# Reading the interface of a peroxiredoxin minibinder

The target is a bacterial peroxiredoxin: MADKLLMVMVNTDPSNPQELGAPFFQATVAAAMDFEVEVVLTARAGELAKKGVAEKMFVMPGSPKSVYDFIKDAHEAGVKFFVCTPTLELWECTKEDLIPEIQDIVGGAYVIEQAMDDDVVTFTY

The starting minibinder is: SPNERKEILDTAREVGGPDYKIKDGPNPVLYAMSGVKRKKETKEDKKELRRQVIEILEEIIRQLPNDPQVVRSQQKFLDFLKANQ

The predicted pose of the binder on its target:
């Protein structure tokens, strides 16, 4: 029985923010059910890790919460957020440019090791 | 429970409009569920949250079986929740 959910945002395009509803909703709910939940922001979704970006994004027109508000809610529920090292170069970020909710910077080996672990269920987005 | 479903749909209509239905797209009801899905303290509260989420996901999938978000992620999440009850 799996007790950890790893969510890798590898295909998500933040310029189309309606795609962001499912991953952050699912992360928050799984954490509320006491699963260990980790979200890896990579590729285009890595932009969300940069300060000032997610707070200007909204999943739906008229939403009272920004994408950053959803990240904060998920983090308060216990979700751990990571960003991949190559993503920092892509978005020209240093560690100081990252939102405080980013737990750590990781490489591809971290993702693969988790994906091969029988106790971890891995979703890609 | 009927009261919890009504509360979720009422919240979804605040952002999706008074005539919003799940068949119009999943995001308003996902938004509503994130507000109700705060961490619960007891085992019974957590079991009820899981049941509620499964019920709503089944409804989303029933009404939007070909929605790309549903096919890609919501079905997988439903299967995960059922396998880990």
């Amino acid at each position: 029985m799996a007790d950890k959910l790893l969510m890798v945002m590898v295909n998500t395009d933040p310029s189309n923010p309606q795609e962001l509803g499912a991953p952050f909703f699912q992360a928050t709910v799984a954490a509320a059910m006491d699963f260990e939940v980790e979200v890896v922001l990579t590729a285009r979704a890595g932009e969300l890790a940069k300060k000032g970006v997610a707070e200007k994004m909204f999943v739906m027109p008229g939403s009272p919460k920004s994408v950053y508000d959803f990240i904060k809610d998920a983090h308060e529920a216990g979700v751990k957020f990571f960003v991949c090292t190559p993503t920092l170069e892509l978005w020209e970020c240093t560690k100081e440019d990252l939102i405080p909710e980013i737990q750590d910077i990781v490489g591809g080996a971290y993702v693969i090791e988790q994906a091969m672990d029988d106790d971890v269920v891995t979703f890609t987005y | 429970s009927p009261n919890e479903r009504k509360e979720i749909l009422d919240t979804a209509r605040e952002v999706g409009g008074p005539d919003y239905k799940i068949k119009d797209g999943p995001n308003p009801v996902l938004y509503a569920m994130s507000g109700v899905k705060r961490k619960k303290e007891t085992k019974e509260d957590k079991k009820e949250l899981r049941r509620q989420v499964i019920e709503i996901l089944e409804e989303i999938i029933r009404q939007l079986p070909n929605d790309p978000q549903v096919v890609r992620s919501q079905q997988k999440f439903l299967d995960f929740l059922k396998a880990n009850q």

All structures and changes in binding here are computed, not measured.

## The helical binding face

The thing to know about G35->Q + K76->Q is that it greatly strengthens the predicted interaction. Where glycine offered no side chain, binder Q35 on helix 2 hydrogen-bonds to target K65 and D73. On helix 4, position 76 stays against target F123, and binder R72 gains a hydrogen bond to the target's T124 backbone. The new bonds plausibly help, though neither replacement is isolated. This candidate becomes the reference, on which further replacements are made.

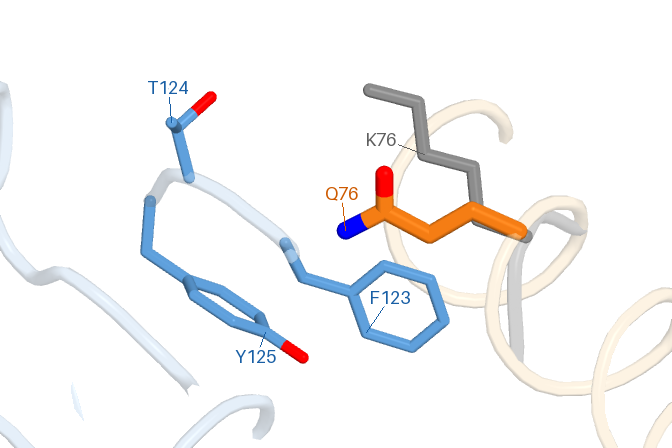
K76->Q beside target F123, T124 and Y125, with the old side chain gray, the new one orange and target residues blue. These views use one predicted model apiece and draw its polar contacts as dashes; the text goes by what most predictions agree on, which may be fewer bonds.

Let's talk about V15->E + V53->L. It badly hurts predicted binding. Binder V15 on helix 1 normally meets target M60, and V53 on helix 3 meets target V29 and M33. Charge or extra bulk might disturb these nonpolar contacts, but the candidate has no reliable pose to inspect.

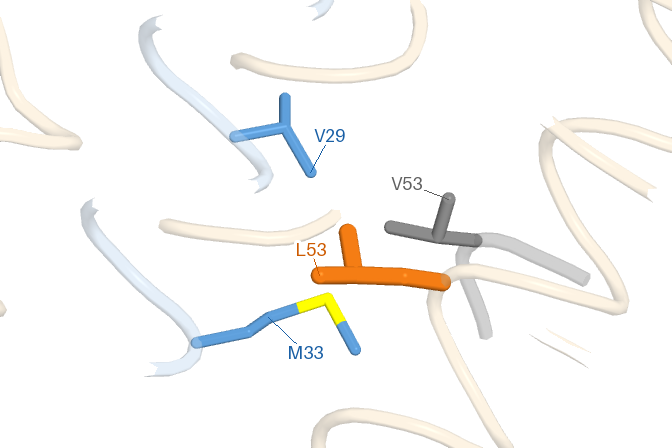
V53->L near target V29 and M33.

K40->N + Q76->M leaves the binder's modelled hold much looser than the reference's. Loop position 40 loses its salt bridge to target D34, while binder M76 touches target F123 and Y125. The pose shifts, detaching binder N27 from target Q18, V59 and M60 and bringing binder K37 near target K65, where like charges may repel.

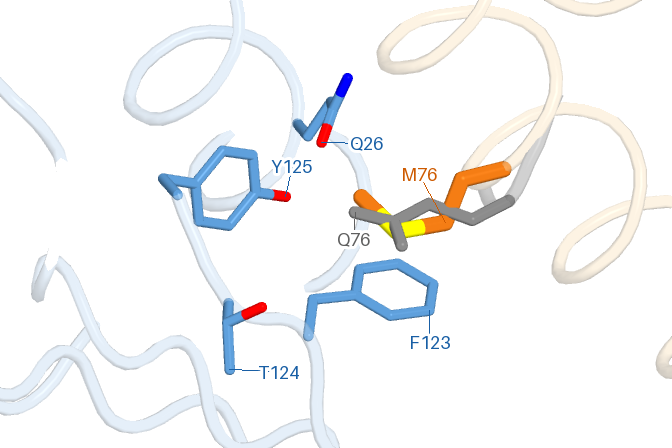
Q76->M near target F123 and Y125.

According to the prediction, F77->V + F80->H makes the binder far worse at holding the target. In the reference, these helix 4 rings cover a largely hydrophobic patch: F77 meets target Q26, V29, A30 and F123, and F80 meets target L5, F35, V121 and F123. Shrinking one and making the other polar probably costs packing, although no dependable pose emerges.

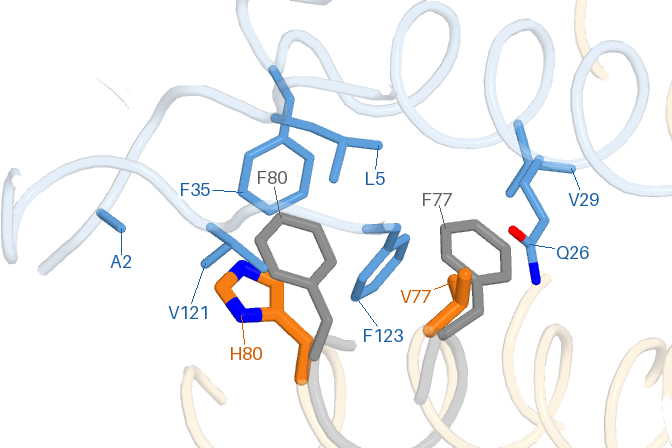
F77->V + F80->H among target L5, V29, F35 and F123.

## Along binder helices 2 and 4

The thing to know about N27->L + S73->E is that it strengthens the computed interaction. Binder L27 trades a hydrogen bond to the target's Q18 backbone for packing against that residue, and still touches target M60, a natural partner for leucine. Binder E73 keeps the backbone hydrogen bond to target Q26 and reaches target Y125. Added contacts with target P64 and A22 suggest a snugger fit. Both replacements enter the reference.

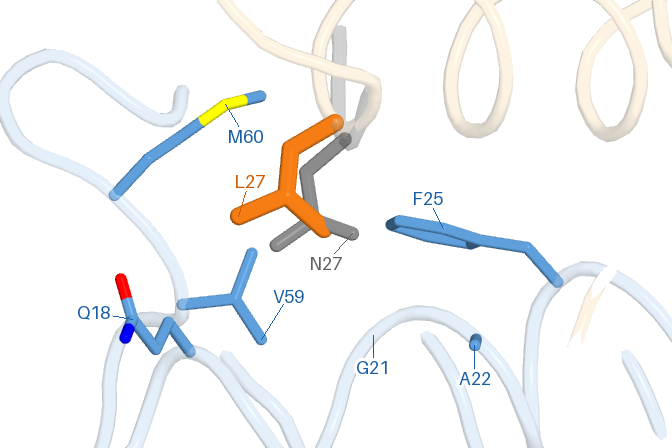
N27->L near target Q18, V59 and M60.

Let's talk about E73->S + Q76->E. It hurts predicted binding. Binder S73 keeps the glutamate's partners, but position 76 loses the hydrogen bond that glutamine now makes to the target's T124 backbone. Glutamate has no side-chain donor and puts charge beside target F123. Binder V15 and Y31 also leave target P64, so the cause may not be local.

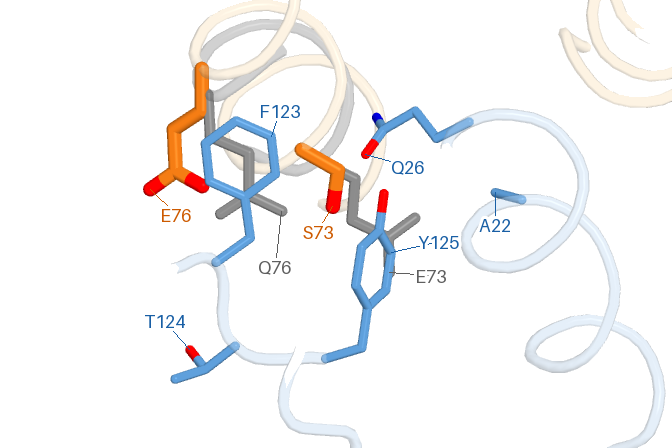
E73->S + Q76->E near target Q26, F123, T124 and Y125.

Q76->L + N84->M leaves the predicted hold looser than the reference's. Both nonpolar side chains stay in contact, but the amides' hydrogen bonds to the target backbone at T124 and A2 disappear. Contacts elsewhere with target M60, P64 and F35 go too, and this pair cannot tell us which loss matters.

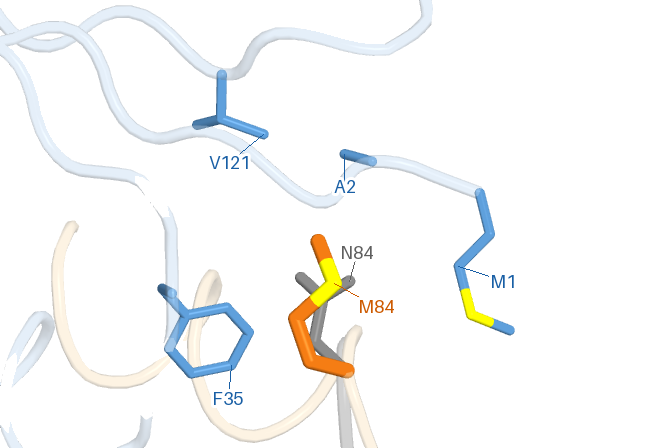
N84->M near target M1, A2 and F35.

According to the prediction, R38->L + Q74->N makes the binder about as good at holding the target. Binder L38 only grazes target A32, where arginine rested, and the shorter amide at 74 still hydrogen-bonds to target Q26. Little is gained or lost, and the reference stays.

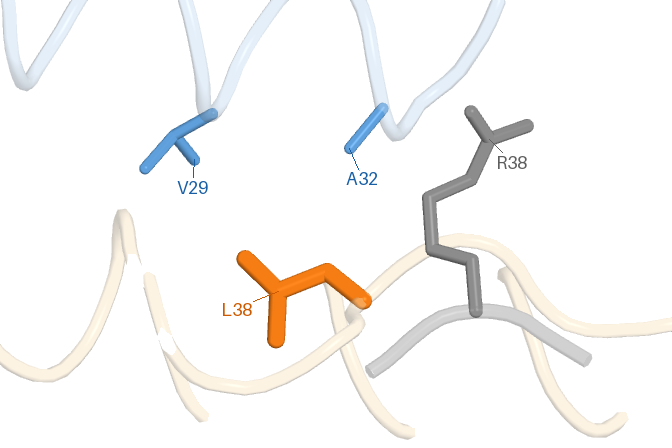
R38->L near target V29 and A32, with the old binder overlaid on the new pose.

The thing to know about K46->S + Q76->Y is that it weakens the modelled interaction. On helix 3, the salt bridge to target D34 becomes a hydrogen bond from uncharged serine. Binder Y76 still meets target F123, but neither it nor binder R72 bonds to target T124. Weaker polar anchoring at both sites is a plausible explanation.

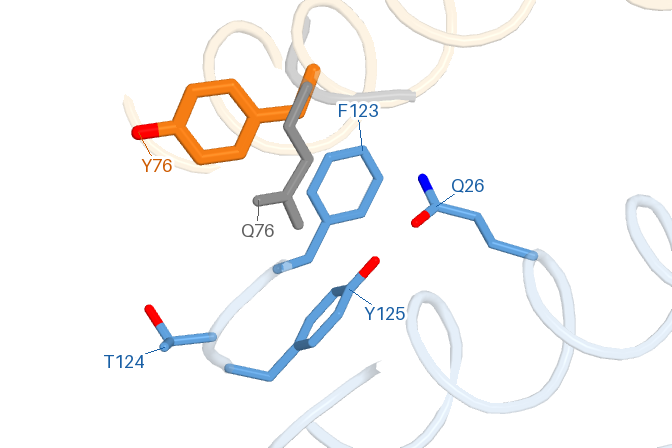
Q76->Y near target F123, T124 and Y125.

Let's talk about P28->V + Q69->R. It sharply hurts predicted binding, even though binder R69 forms a salt bridge with target E19. Binder V28 loses proline's contact with target M60, and nearby packing against target Q18 and P64 lapses. Proline's rigid ring may help position this end of helix 2.

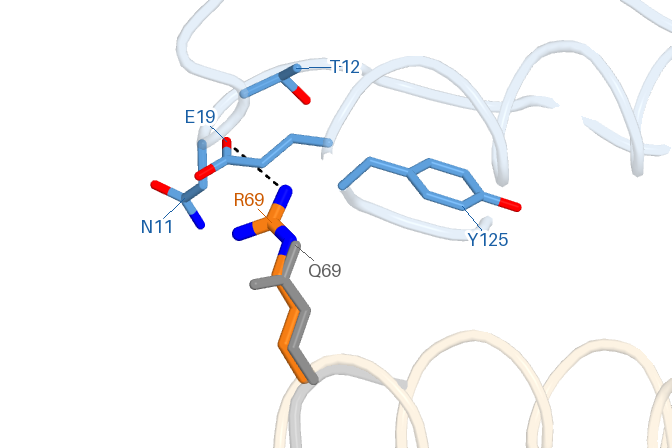
Q69->R near target E19 and Y125.

## Around target Q26 and V29

E73->I + F77->W leaves the computed hold looser than the reference's. Position 73 loses its backbone hydrogen bond to target Q26, while binder W77 bonds to Q26 but leaves target V29. Binder V53 and F80 lose target V29 and L5, respectively, suggesting that the bigger ring displaces its neighbors.

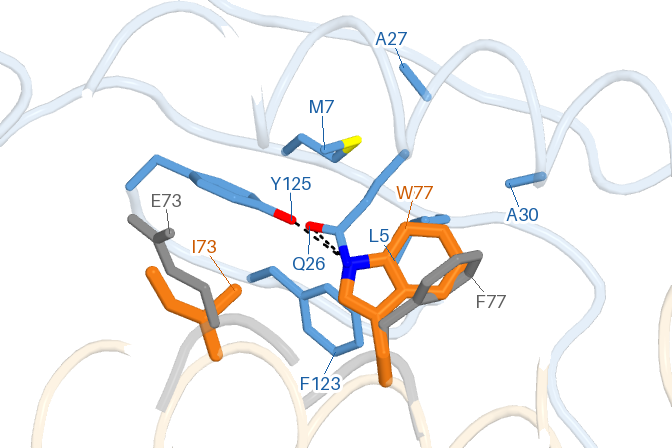
E73->I + F77->W near target Q26, A30, F123 and Y125.

According to the prediction, K37->A makes the binder better at holding the target. The helix 2 lysine had no lasting partner, whereas alanine sits against target V29. Next door, binder R38 gains contact with target T28 and a salt bridge to target D73. Removing a long, charged side chain probably lets the helix settle against the target. This single replacement joins the reference.

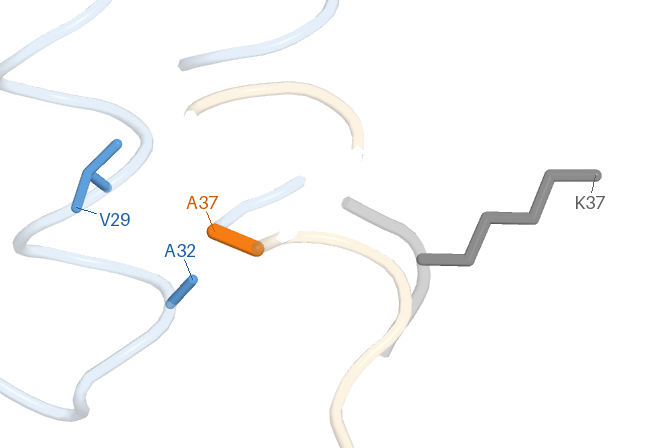
K37->A near target V29 and A32, with the old binder overlaid on the new pose.

The thing to know about R72->W + F77->K is that it greatly weakens the predicted interaction. Binder W72 loses arginine's bond to the target's T124 backbone. Binder K77 bonds to target Q26 but leaves target V29 and A30, and binder L30 and K46 also lose contacts. A charge in this nonpolar patch is likely costly.

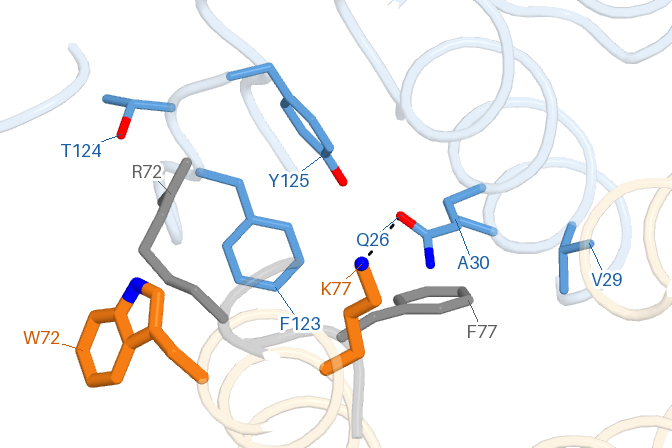
R72->W + F77->K near target Q26, V29, A30 and T124.

Let's talk about F77->V alone. It leaves predicted binding about the same and is not kept. Valine retains target Q26 and F123 while giving up V29 and A30, so the ring appears dispensable. That casts suspicion on F80->H in the earlier pair, although the reference has since changed.

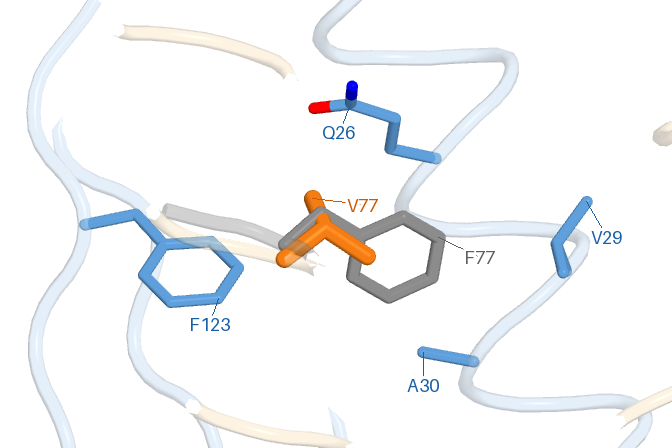
F77->V near target Q26, V29, A30 and F123.

## The target's strands and their neighbors

Q74->V + N84->Y leaves the modelled hold about as it was, and the reference stands. Hydrogen bonds to target Q26 and the target's A2 backbone vanish, while binder Y84 spreads over target M1, A2, F35 and V121. Either the added packing compensates or those bonds contribute little.

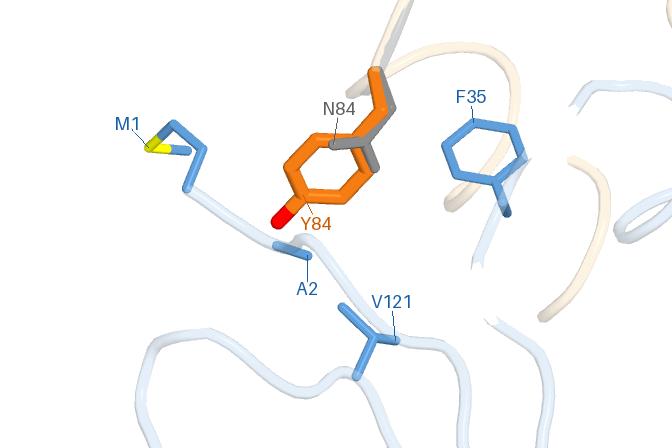
N84->Y near target M1, A2, F35 and V121.

According to the prediction, Q76->L makes the binder neither clearly better nor worse at holding the target, so Q76 stays. Leucine keeps contact with target F123 without bonding to target T124. That bond therefore looks optional, and the earlier setback with Q76->L + N84->M more likely reflects methionine or the combination.

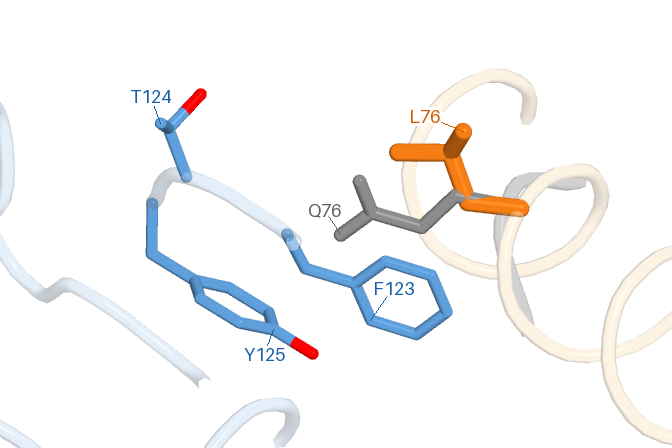
Q76->L near target F123, T124 and Y125.

The thing to know about E73->Y + F80->W is that it weakens the computed interaction. Both positions keep their partners, and binder W80 adds target A30. However, binder R72 and Q76 lose the target's T124 backbone, and binder L30 leaves target A22. The larger rings may fit only at the expense of contacts elsewhere.

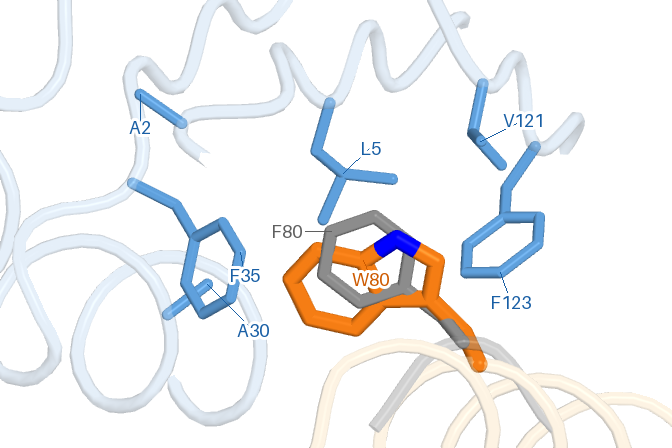
F80->W among target L5, A30, F35, V121 and F123.

## Binder helix 3 and the preceding loop

Let's talk about K40->V + V53->L. It hardly changes predicted binding and is not carried forward. Position 40 has no persistent partner here with either side chain. Binder L53 loses target M33 and only brushes target V29, while binder F77 leaves target A30. This tolerance points to V15->E as the likelier problem in V15->E + V53->L, though that pair had a different reference.

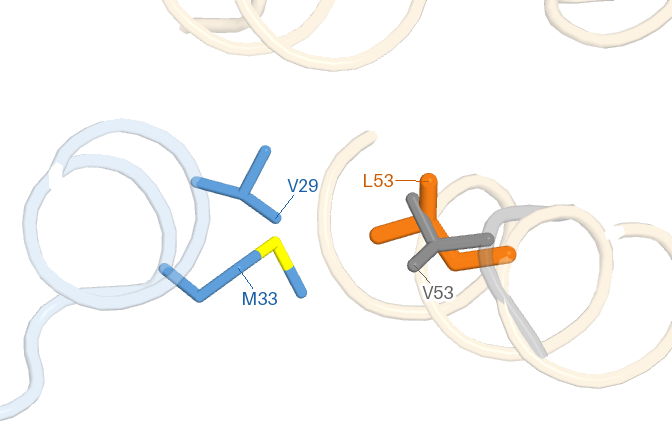
V53->L beside target V29 and M33.

## The whole interface

The best design overall carries N27->L + G35->Q + K37->A + S73->E + K76->Q and is predicted to bind far better than the start, with a confidently modelled interface: SPNERKEILDTAREVGGPDYKIKDGPLPVLYAMSQVARKKETKEDKKELRRQVIEILEEIIRQLPNDPQVVREQQQFLDFLKANQ

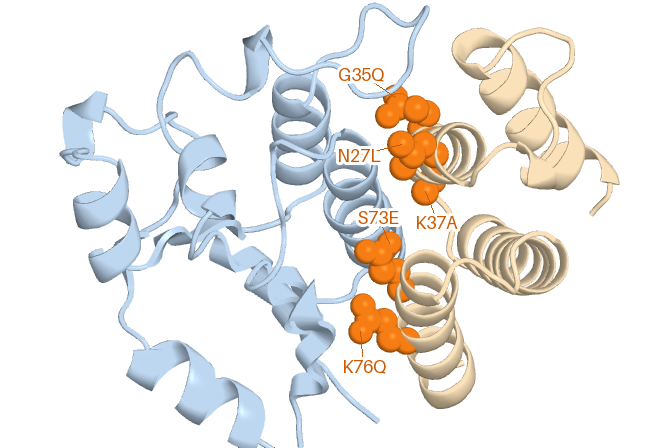
The final complex, with the target pale blue, the binder pale orange and side chains that differ from the start as orange spheres.

The predictions favor moderately sized hydrophobic side chains at the center: binder F80 against target L5, F35, V121 and F123, phenylalanine or valine at 77, and valine or leucine at 53. Binder V15, L27, L30 and Y31 cover a second patch around target F25 and M60. Alanine at 37, facing target V29, is the only improvement isolated to one replacement.

Around these patches, the favored design pairs binder Q35 and R38 with target D73, K46 with target D34, R72 with the target's T124 backbone, and E73 with target Q26 and Y125. Binder position 76 accepts glutamine or leucine, and 74 appears permissive.

On the less certain evidence of paired replacements, the predictions disfavor charge at binder 15 or 77, histidine at 80, tryptophan at 77 or 80, and giving up P28 or K46.